Interviewer: The target is an ArsR family DNA-binding transcriptional regulator from Actinomycetes.

Target sequence: MANLDADAAATVAATLQALATPSRLLILTQLRQGPRAVTELAEAVGMEQSAVSHQLRLLRNLGLVTGTRQGRSIVYSLYDTHVAQLLDEAVYHVEHLRLGLVDRPDRAG

Starting minibinder: SNKKYKKVIKELRELIEDDEKSFEEAVELLRDFLEEEGLDLTPATAKRIFIELAVFVLGNGGDDPEAIERAYEKAEDELERVVRRLRRQQ

This is the structural model for those sequences.
């Protein structure tokens, strides 16, 4: 990874901060399983549709999700494979800690 | 005053919530406001401020409509604080 300038570092930090709440992580992990409409997401995560819709619109503006119109509904997906991988690594790391499995370099090295 | 920050946050929210409006339109609205407030900003800086404000709203918005309303009210104060800070740096 090349050195980050200050503006790029601030943007990366803002992106990571956008992922950093339980409700947003629940929405994003639902999208990790496949494209979803707002009504499906709201039901799956136990949130009001207006709150889910609002978060998705902000996340779209942050480049974390994308929406495609299907009929009169918008179906959301994760923006790209990089967002999916970022989410996967965060979840994977926490799962490894919970199970006591640590994927670390050899301490002697 | 609070009135001008309330107005611009309302307009930004309308752009954010409009499925047919772009990120760039919201950034341009914010940049126009900041220039009216006496800030001489690059487009990149205005974009960064918009992204930070969007993250602020997300962080304060929570799971229900009342939390969303409060987040935008807090964003009014947050934007005013950002403007004051940037003026001191100019």

Designer: All structures and binding effects here are computed rather than measured, so they may be mistaken.

Interviewer: What does Glu17→Asp do in the binder's first helix?

Designer: The starting design has no reliable placement on the target, so Glu17's contacts are unknown. Predicted affinity is about unchanged, and Glu17 stays. The shorter aspartate rests against target Arg57, without an evident benefit.

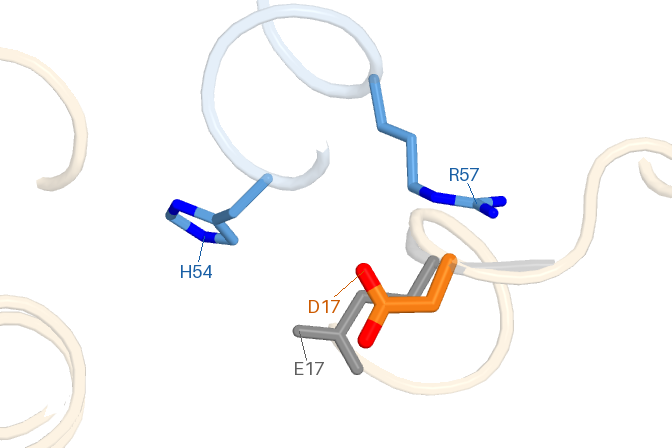
Glu17→Asp near target His54 and Arg57, with the old side chain gray, the new one orange and target residues blue. Only one of the repeated predictions is pictured each time, with dashes for its possible hydrogen bonds; the text counts only contacts that most of the models share.

Interviewer: And Leu58→Val, in the binder's third helix?

Designer: The leucine's partners are likewise unknown in the starting design. This candidate is a poorer predicted binder, so leucine stays. The valine version cannot be placed reliably either, leaving no contacts to explain the drop.

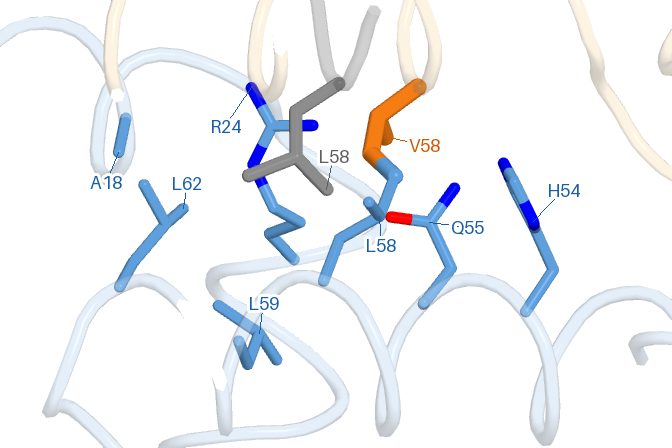
Binder Leu58→Val, with target residues including Arg24, Gln55 and Leu58.

Interviewer: What about Pro65→Glu in helix 4?

Designer: Pro65 has no contacts we can trust. With glutamate the modelled interaction gets stronger, making this the best design so far. Glu65 lies against target Ser50 and hydrogen-bonds to it. That bond may help settle the binder, and removing proline may also suit the helix.

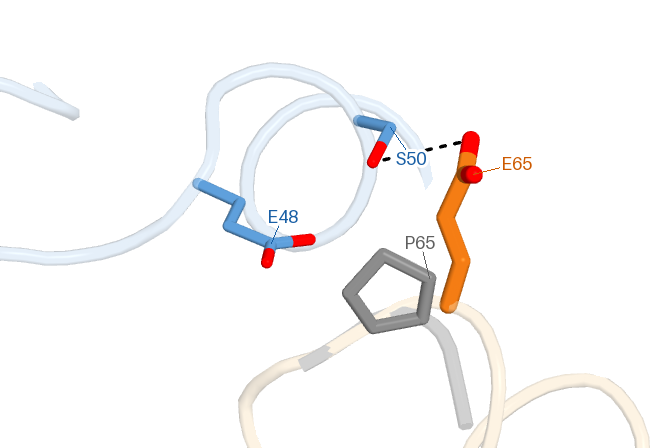
Pro65→Glu beside target Glu48 and Ser50.

Interviewer: How does Leu58→Tyr/Tyr72→Ser compare with that design?

Designer: Binder Leu58 nestles against target Arg24, Gln55 and Leu58, with a backbone hydrogen bond to Arg24. Tyr72, in helix 4, touches and hydrogen-bonds to target His54. Predicted affinity falls sharply, and neither mutation is kept. The binder loses its defined placement, perhaps through crowding at 58, loss of the ring at 72, or both.

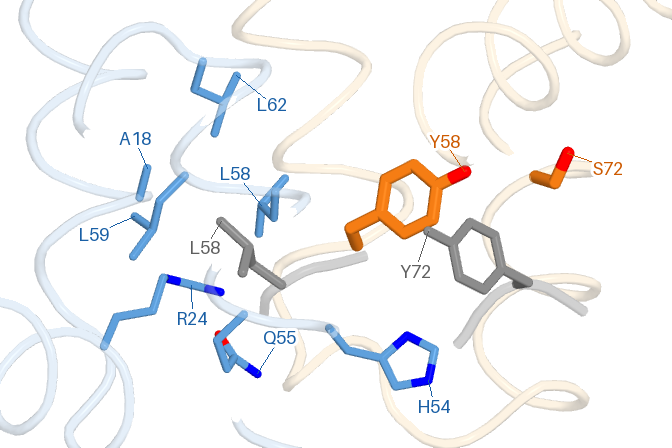
Binder Leu58→Tyr/Tyr72→Ser, with target Arg24, His54, Gln55 and Leu58 among the neighbors.

Interviewer: What happens when Asp63→Arg reverses a charge in a binder loop?

Designer: Asp63 leans on target Met47. The candidate is about level by the score, so aspartate remains. Arginine hydrogen-bonds to the backbone of target Gly46 instead, apparently exchanging one modest contact for another.

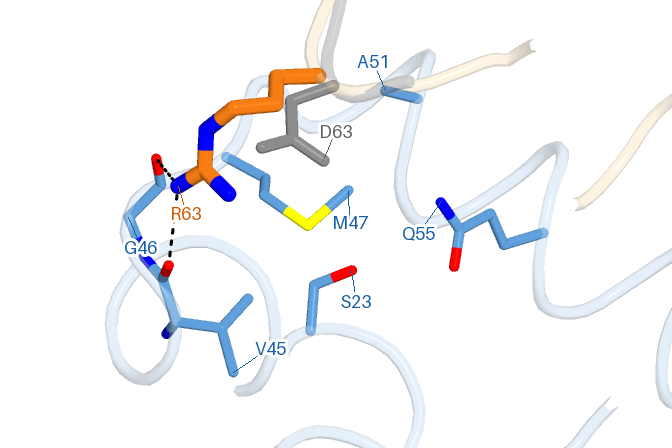
Asp63→Arg near target residues including Gly46 and Met47.

Interviewer: And Phe23→Arg in helix 2?

Designer: Phe23 sits against target Asn61. Predicted affinity rises greatly, and arginine is carried forward. Arg23 still touches Asn61, while binder Ile16 gains packing and a backbone hydrogen bond there; binder Asp19 loses its salt bridge to target Arg60. A polar, flexible side chain may suit the asparagine better than a hydrophobic ring, letting helix 1 settle closer.

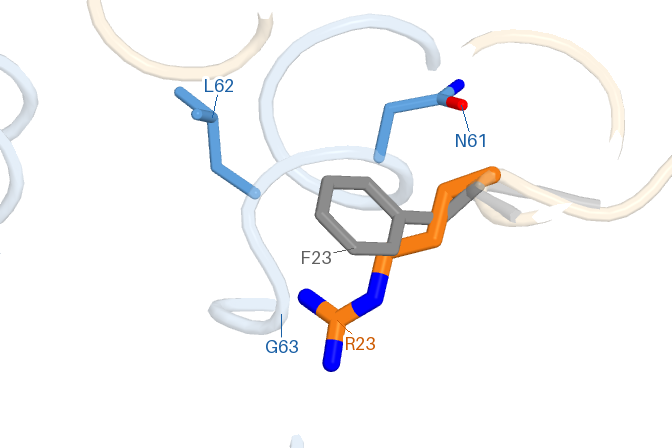
Phe23→Arg beside target Asn61, Leu62 and Gly63.

Interviewer: What comes of Val55→Ile/Tyr72→Phe?

Designer: Val55, in helix 3, contacts target Ala14, Gln17 and Leu62, and binder Tyr72 still bonds to target His54. The pair is far inferior by the score and is dropped. Ile55 additionally reaches target Ala18, but Phe72, lacking the hydroxyl, holds no lasting contact. Binder Ile16, Arg48 and Val57 also lose interactions, although Asp63 gains a hydrogen bond to target Ser23. Either added bulk or the missing hydroxyl could be responsible.

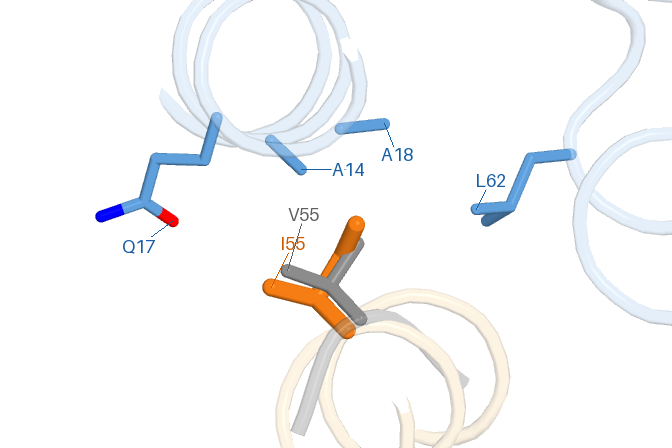
Val55→Ile among target Ala14, Gln17, Ala18 and Leu62.

Interviewer: How about Leu58→Glu/Tyr72→Ser?

Designer: Binder Leu58 now touches target Ala18 as well as Arg24, Gln55 and Leu58, while binder Tyr72 engages target His54. The modelled interaction gets much weaker, so both residues stay. No dependable arrangement emerges. Burying a carboxylate is probably costly even near an arginine, though the serine may contribute too.

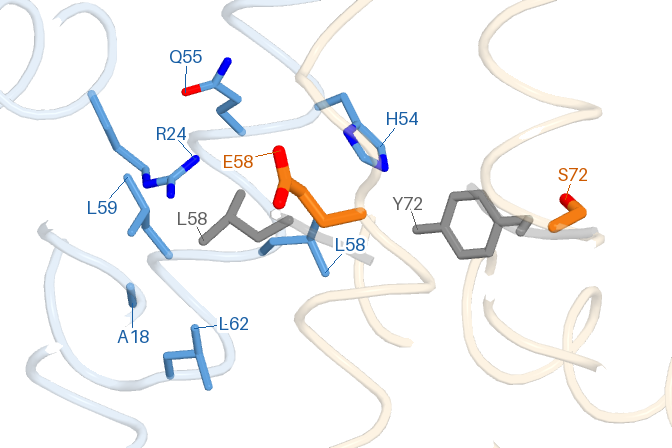
Binder Leu58→Glu/Tyr72→Ser laid onto the earlier design's pose, near target Ala18, Arg24, His54 and Leu58.

Interviewer: What does Leu58→Tyr do alone?

Designer: It replaces the same leucine, seated between target Ala18, Arg24, Gln55 and Leu58. The result is a far poorer predicted binder and is set aside. Its position on the target becomes uncertain even with binder Tyr72 intact, suggesting that the large, rigid ring fits this site badly.

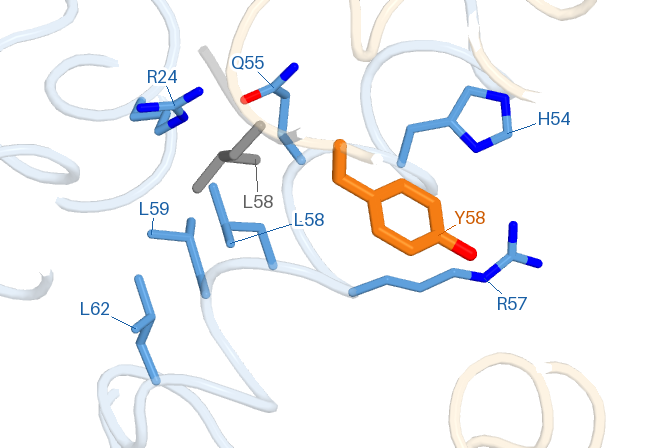
Binder Leu58→Tyr near target Arg24, Gln55, Leu58 and Leu62.

Interviewer: And Leu58→Gln?

Designer: The leucine starts with those same partners. Glutamine is predicted to destabilize the complex severely, so leucine is retained. Again there is no convincing placement. Glutamine is uncharged and similar in size to leucine, which suggests that this site needs hydrophobic character as well as a suitable shape.

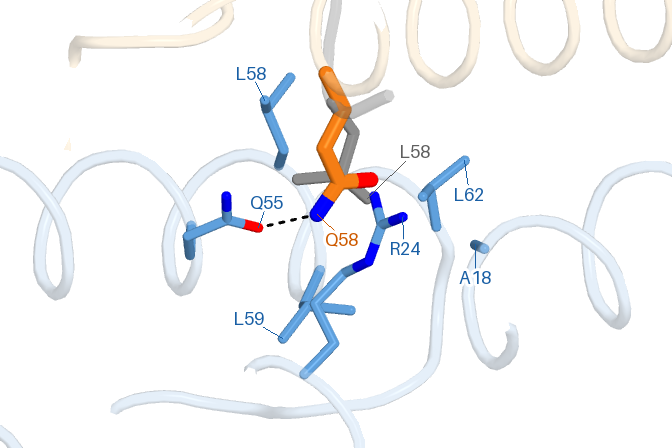
Binder Leu58→Gln near target Ala18, Arg24, Gln55 and Leu58.

Interviewer: How does Val55→Leu fare?

Designer: Binder Val55 fits against target Ala14, Gln17 and Leu62. Predicted affinity falls, and valine stays. Like isoleucine, leucine adds contact with target Ala18 while binder Ile16 loses its backbone hydrogen bond to target Asn61. A larger side chain here may nudge the binder out of position elsewhere.

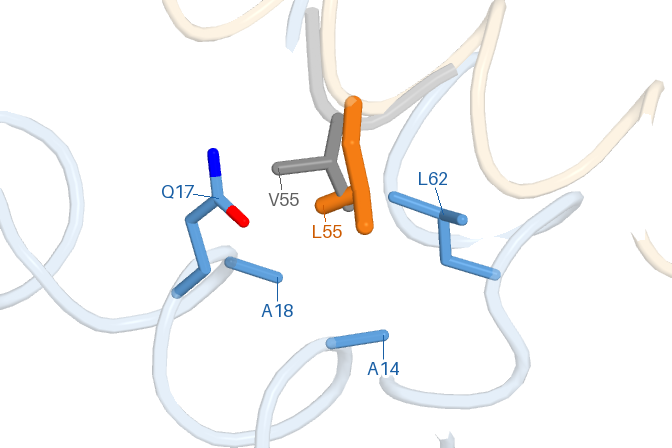
Val55→Leu among target Ala14, Gln17, Ala18 and Leu62.

Interviewer: What about Asp64→Ala, in the loop before helix 4?

Designer: Asp64 only grazes target Glu48 and Ala51. The modelled interaction is about as strong as before, and the mutation is not adopted. Alanine just brushes Ala51. Binder Asp19 regains its salt bridge to target Arg60, and binder Thr45 hydrogen-bonds to target Asp7, but these additions bring no clear advantage.

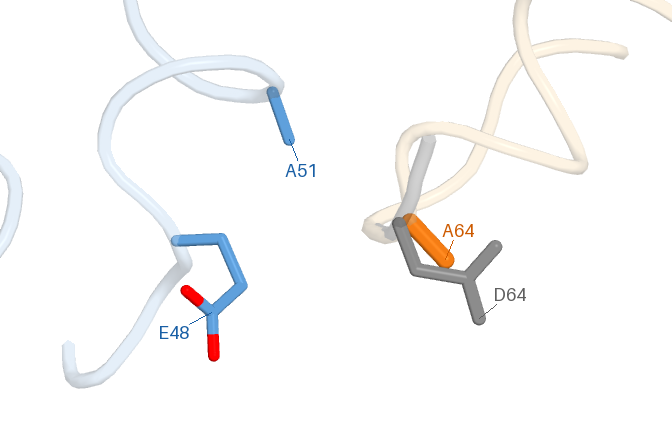
Asp64→Ala beside target Glu48 and Ala51.

Interviewer: And Gly59→Asn in helix 3?

Designer: Gly59 makes no persistent contact with the target. This candidate is superior by the score and becomes the best design so far. Asn59 hydrogen-bonds to target Arg24, probably reinforcing the patch that binder Leu58 already holds, where glycine has no side chain to offer.

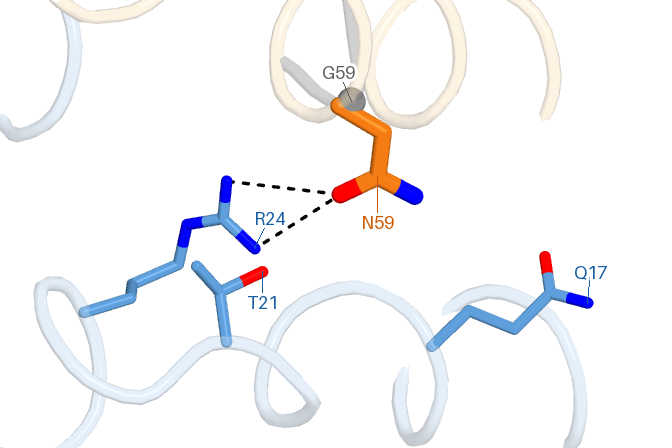
Gly59→Asn near target Gln17, Thr21 and Arg24.

Interviewer: What does Arg23→Gln/Ile68→Phe do?

Designer: Binder Arg23 touches target Asn61 and hydrogen-bonds to its backbone; Ile68, in helix 4, meets target His54. Together the mutations are predicted to stabilize the complex, and both are kept. Gln23 preserves the hydrogen bond, while Phe68 spreads across target Ala51, His54, Gln55 and Leu58. His54 now bonds to binder Glu17 and Glu65 and loses contact with Tyr72. The ring's broader packing is a plausible cause, but the two mutations' effects are not separated.

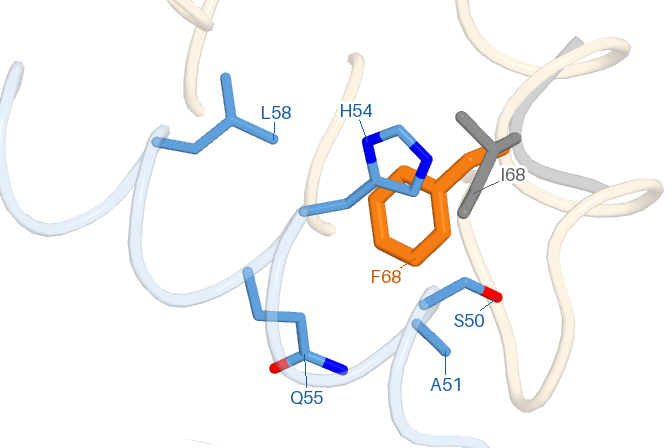
Ile68→Phe with target Ser50, Ala51, His54, Gln55 and Leu58.

Interviewer: How does Phe68→Val compare?

Designer: Binder Phe68 covers that stretch of target helix from Ala51 to Leu58. Predicted affinity falls steeply, so phenylalanine stays. Valine reaches only target His54, which binder Glu65 no longer holds. Binder Asp19 also loses a salt bridge to target Arg69, though binder Leu58 picks up target Ala18. Valine seems too small to span this surface, supporting an important role for the ring.

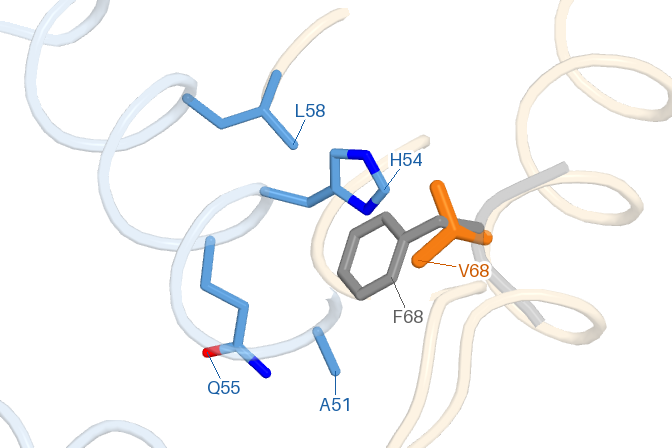
Phe68→Val beside target Ala51, His54, Gln55 and Leu58.

Interviewer: What about Arg13→His in helix 1?

Designer: Arg13 has only a glancing contact with target His54. The candidate is a comparable predicted binder, and arginine remains. Histidine also just skims His54, so the position looks peripheral. A salt bridge from binder Glu17 to target Arg57 appears, as does contact between binder Leu58 and target Ala18, with no apparent net gain.

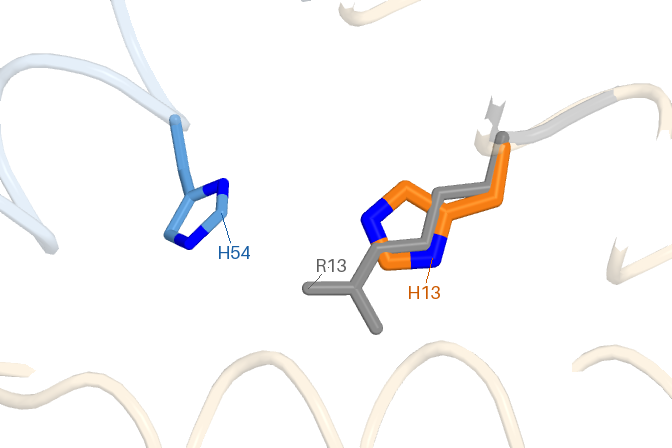
Arg13→His near target His54.

Interviewer: And the loop mutations Lys21→His/Asp64→Glu?

Designer: Binder Lys21 makes a backbone hydrogen bond to target Arg60, and binder Asp64 now rests on target Glu48. The modelled interaction gets weaker, so neither is kept. His21 preserves the backbone bond, while Glu64 hardly reaches target Glu48 and Ala51. Binder Gly62 and Asp63 gain contacts, but Glu65 stops packing against target His54. The loop may shift unfavorably, though the contacts do not show which mutation is responsible.

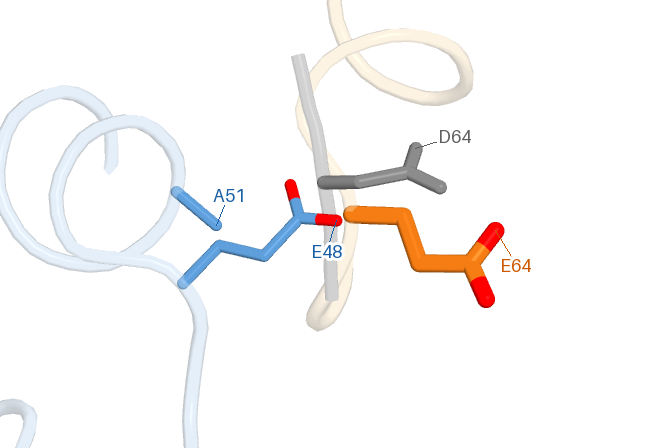
Asp64→Glu beside target Glu48 and Ala51.

Interviewer: Which design ranks highest overall?

Designer: The one carrying Phe23→Gln/Gly59→Asn/Pro65→Glu/Ile68→Phe. It is a far better predicted binder than the start, with a confidently modelled interface.

Final sequence: SNKKYKKVIKELRELIEDDEKSQEEAVELLRDFLEEEGLDLTPATAKRIFIELAVFVLNNGGDDEEAFERAYEKAEDELERVVRRLRRQQ

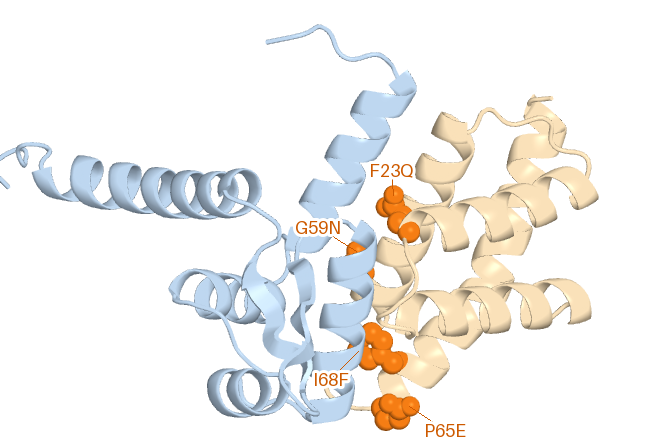
The whole final complex, with the target pale blue, the binder pale orange and side chains that differ from the start as orange spheres.

Interviewer: What does this target want from a binder?

Designer: The predictions favor a closely fitted hydrophobic center. That means leucine at binder position 58 against target Arg24, Gln55 and Leu58; a compact valine at 55 against target Ala14, Gln17 and Leu62; and a broad phenylalanine at 68 along the target helix bearing His54.

Around that center, they favor hydrogen-bonding side chains: binder Asn59 for target Arg24, binder Glu65 for target Ser50 or His54, and glutamine or arginine at binder position 23 for target Asn61. Backbone hydrogen bonds from the end of binder helix 1 and the following loop engage target Arg60 and Asn61.

On the binder, they argue against valine, tyrosine or polar replacements at 58, extra bulk at 55, a small residue at 68, phenylalanine at 23 and proline at 65. The single mutations at 13, 17, 63 and 64 matter little, even when new contacts appear, so the predictions favor adding a contact only where the central fit is preserved.